Designing a nanobody against mouse FKBP2

The surface this nanobody covers on mouse FKBP2, a peptidyl-prolyl cis-trans isomerase, is a hollow lined with aromatic side chains and bordered by strands and loops that offer backbone groups and charged residues.

Target sequence: AEGKRKLQIGVKKRVDHCPIKSRKGDVLHMHYTGKLEDGTEFDSSLPQNQPFVFSLGTGQVIKGWDQGLLGMCEGEKRKLVIPSELGYGERGAPPKIPGGATLVFEVELLKIERRSEL

Starting nanobody: EVQLVESGGGLVQPGGSLRLSCAASGFTIFMYSMSWVRQAPGKGLEWIGRINPEGDTKYNPSLKSLVTISRDNSKNTLYLQMNSLRAEDTATYYCARDLVLYDDDSGSYSYYFGYWGQGTTVTVSS

Here is the predicted structure of the unmutated complex.
Amino acid sequence: AEGKRKLQIGVKKRVDHCPIKSRKGDVLHMHYTGKLEDGTEFDSSLPQNQPFVFSLGTGQVIKGWDQGLLGMCEGEKRKLVIPSELGYGERGAPPKIPGGATLVFEVELLKIERRSEL
Amino acid sequence: EVQLVESGGGLVQPGGSLRLSCAASGFTIFMYSMSWVRQAPGKGLEWIGRINPEGDTKYNPSLKSLVTISRDNSKNTLYLQMNSLRAEDTATYYCARDLVLYDDDSGSYSYYFGYWGQGTTVTVSS
């Protein structure tokens, strides 16, 4: 491997009954809180109670999300520690995310929409 | 809630330049892939390009030399710079927070627009 690929995935809340797990192509509805390593919050979906909605594995979000949210059950909560190579890289997303930043996300999967299964 | 407000349209002469703005509220633009699209009178939607969360851009090959997408994250605002405008560029221009599907087999993107603005009209006329 060429990069520092230290994506860390922790399950914060497990779900015992999980008939459907997220996979590439699913539309996921999520809540998240994103922080820098020092604990500084740079963004969250929670204050406006507005779920983040995206298509998994399609490059619509940072690579750490496309990788770290696979195999997730509805109702599951995860902690993702995303190295900059899987986040915003050396460029960052200033002013809130500096270049080279490792990101810490806490996420909750609210809903899986799977078009081929509808 | 989620809003996208385009501005900067107007009347411009052929060969001219114009910069359109898209002010976003209700979400953080660097968390999503963002696109510009346009619709000429009587025609369907035409994808112009996108900027991904990491800041990388991709463009419609037919427009690549004429347009540049950028953003200012401190203002939560997306921009479209258009140069060497022609009468055929007359259209309503929209920014979009889209649902993007990528087909690995073909290398193609399919765009489904969940949120987009009211649009700003650009008229290119001599």

Numbering runs sequentially along each chain, not by an antibody scheme. All structures here, and all verdicts on whether binding rises, falls or holds, are computed rather than measured.

In the starting model, the binder's CDR1 loop sets F30 against target F42, Y88, A93 and I97, and M31 against target Y32, F52, W65 and F105. CDR2 runs from target Q60 to R91, and CDR3 also meets Q60. Each candidate is built on the best design so far, the incumbent, and compared with it.

What does G26S+T28Y do in CDR1?

Result: The predicted effect is negative. Binder T28 hydrogen-bonds to target D43, while G26 only grazes target Q48 and Q50. A bulky tyrosine may not fit beside D43, but the candidate cannot be placed reliably, so its contacts are unknown.

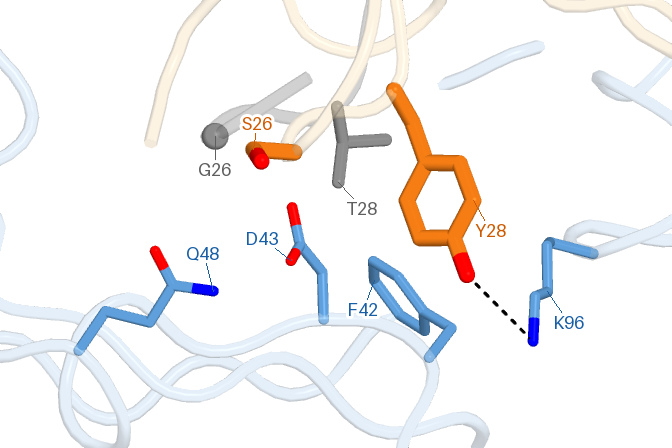
T28Y and G26S near target F42, D43, Q48 and K96, with old side chains gray, new ones orange and target residues blue. The close-ups each come from a single predicted structure, whose polar contacts are dashed; the description keeps to bonds found in a majority of the models.

How does T28N+M31Y+D56E fare?

Result: It scores far below the incumbent, with no trustworthy pose. The mutations alter three contacts at once: the hydrogen bond to target D43, the methionine in the aromatic hollow and the salt bridge to target R91. A rigid tyrosine may fit poorly where flexible methionine sits, though no mutation is isolated.

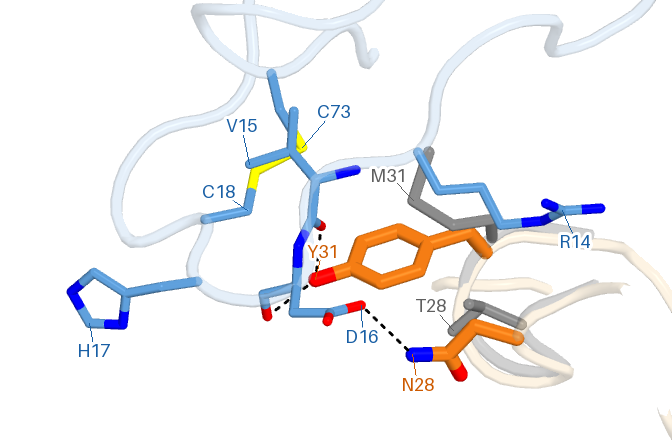
M31Y and T28N, with the old binder laid onto the new pose, near target R14, D16, H17 and C73.

What follows from E54N+G55Y+L99Y?

Result: Predicted binding is reduced, and the binder's placement becomes uncertain. In the incumbent, E54 rests against target I62, the backbones of E54 and G55 bond to target R91, and L99 hardly reaches the target. Disturbing the CDR2 turn is one possible cause.

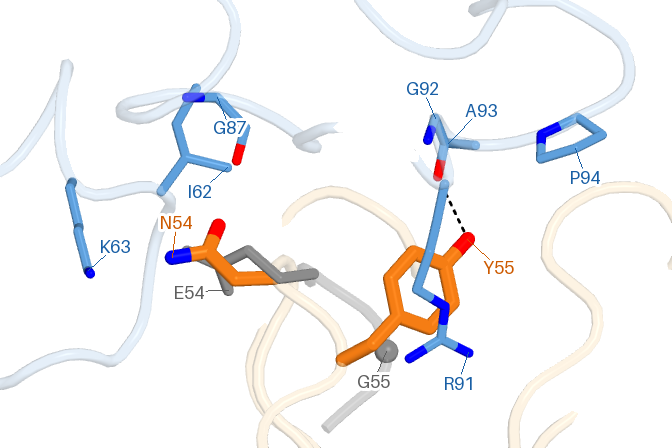
E54N and G55Y beside target I62, R91 and G92.

What about D98L alone, in CDR3?

Result: It comes out slightly ahead in the prediction and becomes the incumbent. Binder residue 98 bonds to target Q60 through its backbone, so leucine preserves that link, and binder S33 gains a hydrogen bond to the backbone of target G59. The aspartate's charge appears unnecessary here.

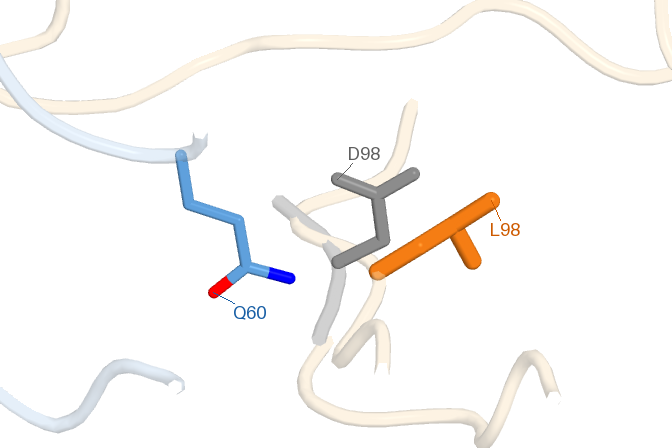
D98L beside target Q60.

How does CDR2 respond to P53L?

Result: The change is computed to be strongly unfavorable, and no dependable pose emerges. Binder P53 lies against target Q60 and V61. Leucine is also hydrophobic, so what matters is probably proline's compact ring or its restraint on the loop.

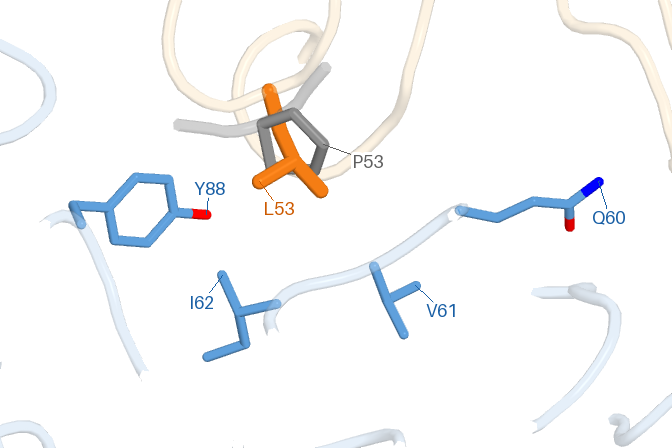
P53L among target Q60, V61, I62 and Y88.

What happens with Y32R+E54P?

Result: Predicted binding is greatly improved, and both mutations are carried forward. Like the tyrosine, binder R32 touches target F52 and bonds to the V53 backbone, but it adds a hydrogen bond to target Q60. Binder P54 keeps the backbone bond to target R91 and gives up target I62, which binder P53 now contacts along with target Y88. Proline may stiffen the turn usefully, but the credit cannot be divided.

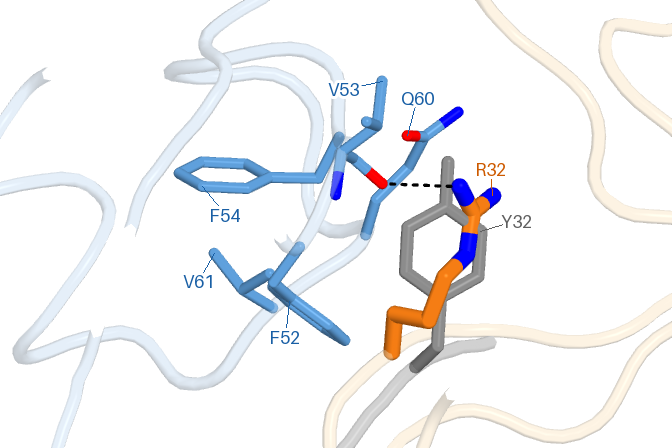
Y32R beside target F52, V53, F54 and Q60.

Where does R32Y+D103Y+D105S land?

Result: It probably scores below the incumbent, which stays. Binder Y32 contacts target F52, F54 and Q60. Binder Y103 trades a salt bridge with target R115 for contacts with G25 and E117, while position 105 has no lasting partner either way. Binder P53, L99 and L101 each lose some packing, but with gains elsewhere the contacts give no clear explanation.

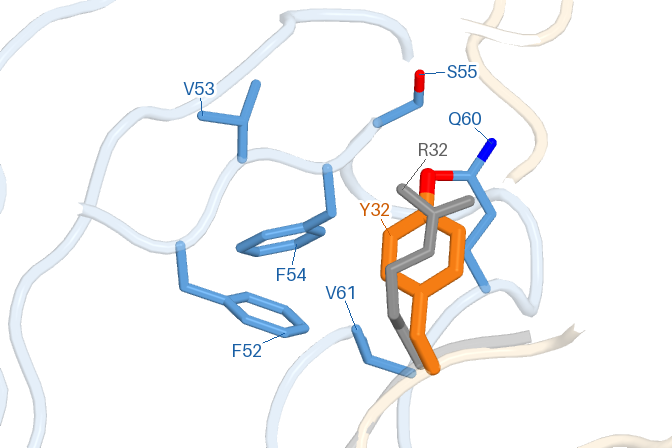
R32Y near target F52, F54, S55 and Q60.

What is the effect of F30W+R32N?

Result: The pair comes out behind in the prediction. Binder W30 keeps the phenylalanine's partners and adds target D43, whereas N32 touches target Q60 without arginine's hydrogen bond to it. CDR3 also loses its links to target G25 and R23. A larger ring touching more residues need not fit better, though either mutation could be responsible.

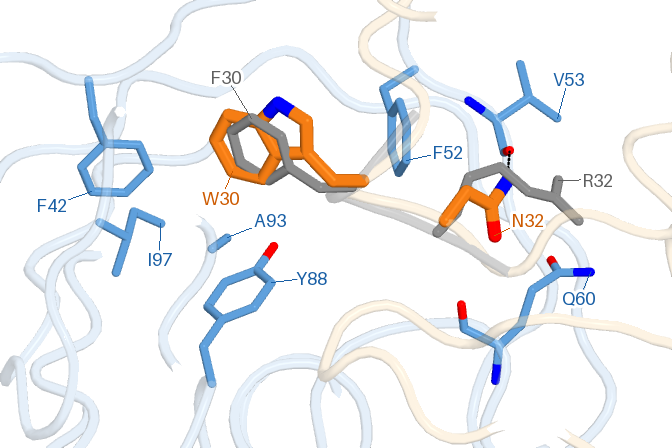
F30W and R32N among target F42, F52, Q60, Y88 and I97.

How does R32I+R97I+L99G compare?

Result: The predicted effect is positive, and this candidate becomes the incumbent. Binder I32 exchanges arginine's hydrogen bonds for packing against target F52, F54 and Q60, and S33 gains bonds to the backbones of target G59 and Q60. Binder I97 and G99 only brush the surface. Isoleucine plausibly suits the two phenylalanines, taking over the F54 contact from binder L99, but the gain belongs to the three mutations together.

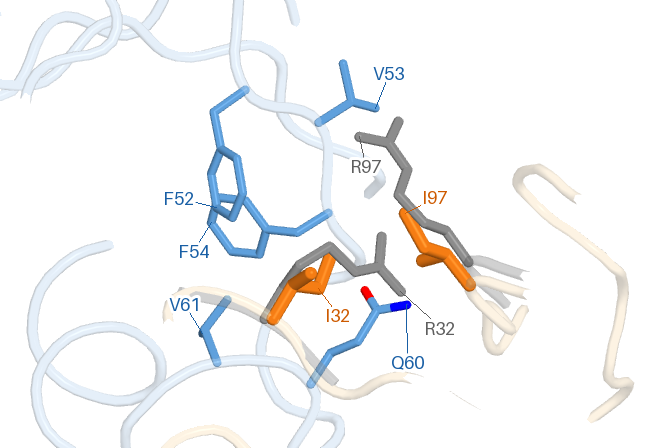
R32I and R97I near target F52, V53, F54 and Q60.

What comes of G55Q+D104N?

Result: Predicted binding is essentially unchanged, and the incumbent stays. Binder Q55 lies against target R91 and hydrogen-bonds to it and to the G92 backbone. Meanwhile N104 forfeits the salt bridge with target R23, and binder S33 loses bonds to target G59 and Q60. Gains and losses may cancel.

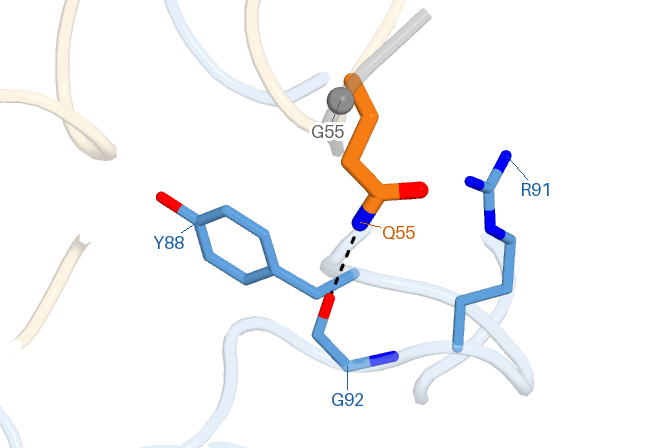
G55Q beside target Y88, R91 and G92.

And I29L+L98N+L101Y?

Result: This set is computed to be unfavorable. Binder position 29 has no steady partner before or after, N98 keeps the backbone bond to target Q60, and Y101 hydrogen-bonds to target R115 where leucine packed against it. These contacts do not explain the decline.

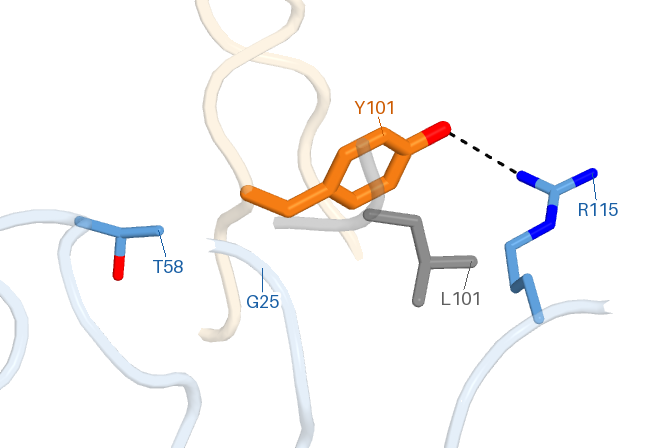
L101Y near target G25, T58 and R115.

What does Y112T do by itself?

Result: It scores about level with the incumbent and is not kept. The binder's tyrosine only skims target V27 and S55, whereas threonine hydrogen-bonds to S55 and, through its backbone, to target R115. New bonds at the rim may merely replace bonds to water.

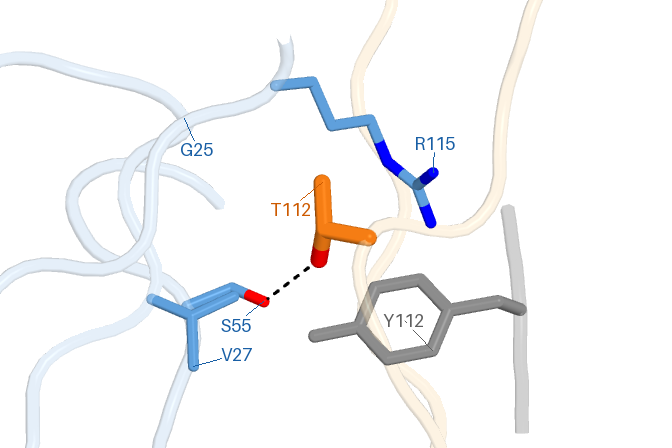
Y112T, with the old binder laid onto the new pose, near target G25, V27, S55 and R115.

What if threonine gives way to valine in T28V?

Result: Predicted binding is slightly reduced. Valine has nearly the same shape and still touches target D43, but it lacks the hydroxyl that bonds to it. That bond seems to make a modest contribution, although binder S33 and P53 also lose contacts.

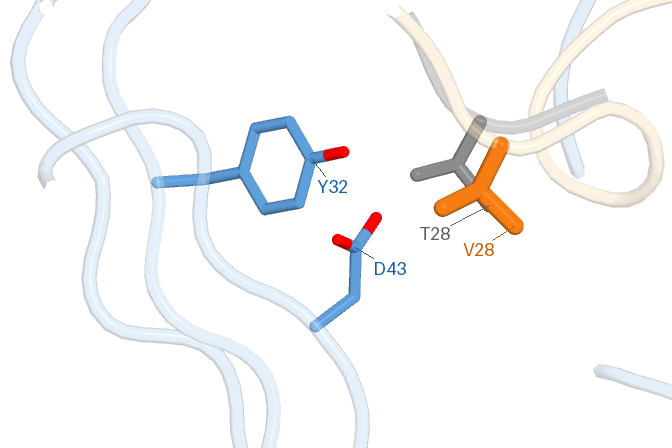
T28V beside target Y32 and D43.

How does I32W+G55H turn out?

Result: It falls far behind in the prediction. Binder W32 reaches target Y32, V61 and W65, the pose shifts, and binder M31 loses target F52 and W65 while F30 loses target F42. Binder H55 contacts target R91 and G92, much as the tolerated glutamine did. The likelier culprit is therefore tryptophan competing with M31 for the hollow.

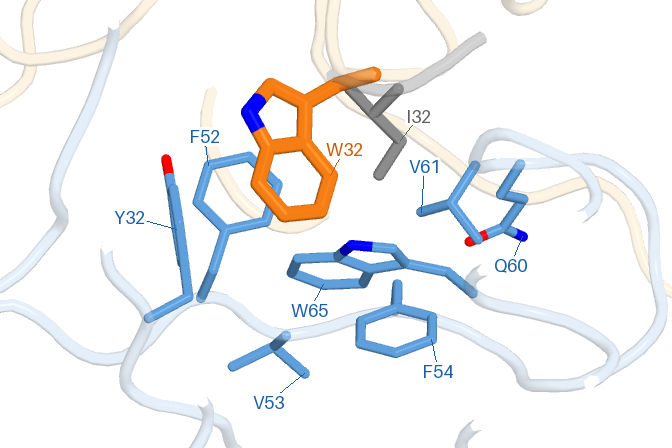
I32W among target Y32, F52, F54, V61 and W65.

What does I32Y+L98G+Y109F bring?

Result: The predicted effect is negative. Binder Y32 keeps target F52 and F54 and bonds to the V53 backbone, but leaves Q60. Binder G98 loses the backbone bond to target Q60, and S33 and P53 also lose contacts with it. Binder position 109 is marginal either way, so a looser hold on Q60 is a plausible cause.

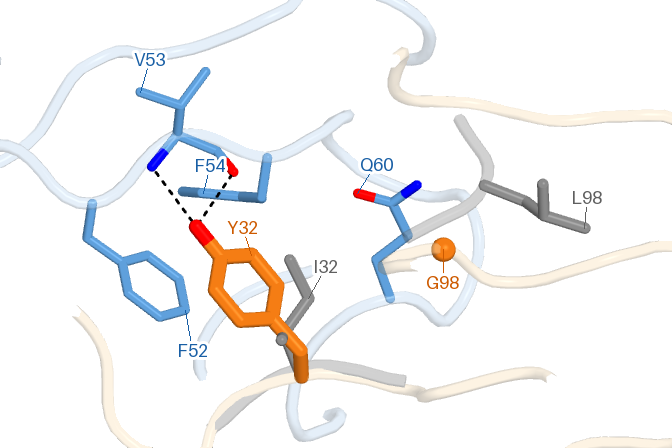
I32Y and L98G near target F52, V53, F54 and Q60.

How about I32Y+P54D+Y112T?

Result: This candidate scores below the incumbent. Binder Y32 bonds to the target V53 backbone but loses F54 and Q60. Binder D54 touches target Y88, and positions 54 and 55 both lose their backbone bonds to target R91. Binder T112 again bonds to target S55 and was neutral alone, which points toward the other two mutations.

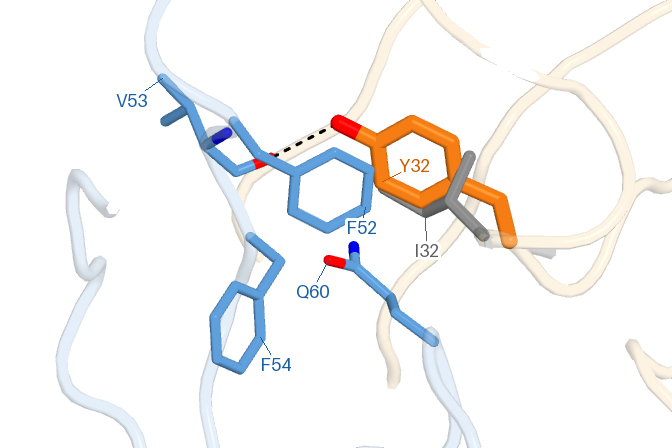
I32Y beside target F52, V53, F54 and Q60.

What happens when the mutations are I32Y+L98D?

Result: Predicted binding is greatly reduced. Binder Y32 gains the bond to the target V53 backbone but loses F54. Binder D98 keeps its backbone bond to target Q60, yet S33 loses bonds to target G59 and Q60, and P53 slips off Q60. Exchanging aspartate and leucine at 98 mattered only slightly before, so the tyrosine or the combination probably contributes.

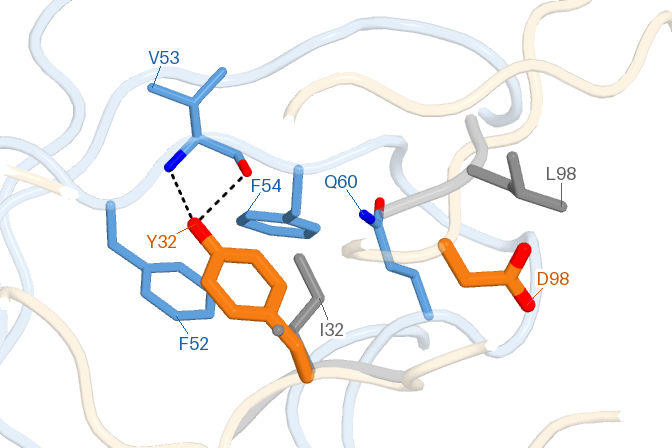
I32Y and L98D near target F52, V53, F54 and Q60.

The best design overall is thus the incumbent produced by R32I+R97I+L99G. Relative to the start it carries Y32I+E54P+R97I+D98L+L99G. It comes out far ahead of the start in the prediction, with a confidently modelled interface.

Its sequence: EVQLVESGGGLVQPGGSLRLSCAASGFTIFMISMSWVRQAPGKGLEWIGRINPPGDTKYNPSLKSLVTISRDNSKNTLYLQMNSLRAEDTATYYCAILGVLYDDDSGSYSYYFGYWGQGTTVTVSS

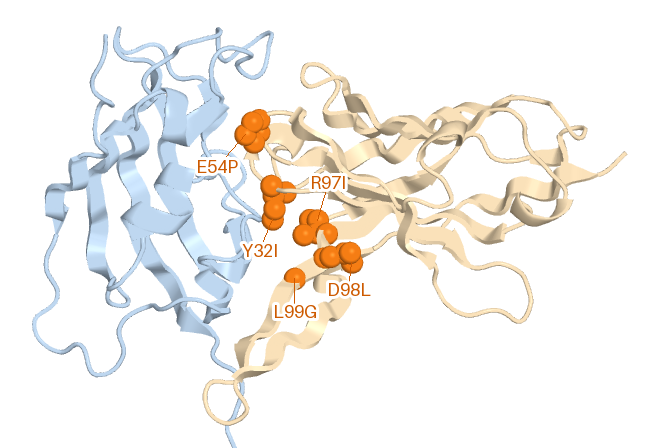
The whole complex, with the target pale blue, the binder pale orange and side chains that differ from the start as orange spheres.

What does this target want from a binder? The predictions favor a hydrophobic CDR1 core, with binder F30 and M31 in the aromatic hollow and a medium-sized aliphatic residue, I32, against target F52 and F54. They favor surrounding target Q60 with the binder's small polar S33, compact P53 and the backbone of residue 98, where leucine is slightly preferred to aspartate. At the rim, the favored design offers the T28 hydroxyl to target D43, the P54 and G55 backbones and acidic D56 to target R91, and acidic D104 to target R23, though a candidate altering both 55 and 104 holds level.

The predictions argue against leucine at binder position 53 and, mildly, against removing the hydroxyl at 28. Less certainly, because these mutations came in groups, they disfavor larger aromatics at 30 and 31, and tyrosine or tryptophan in place of I32. Extra contacts at the edge count for little, so the predictions favor preserving the fit in the hollow and around target Q60 first.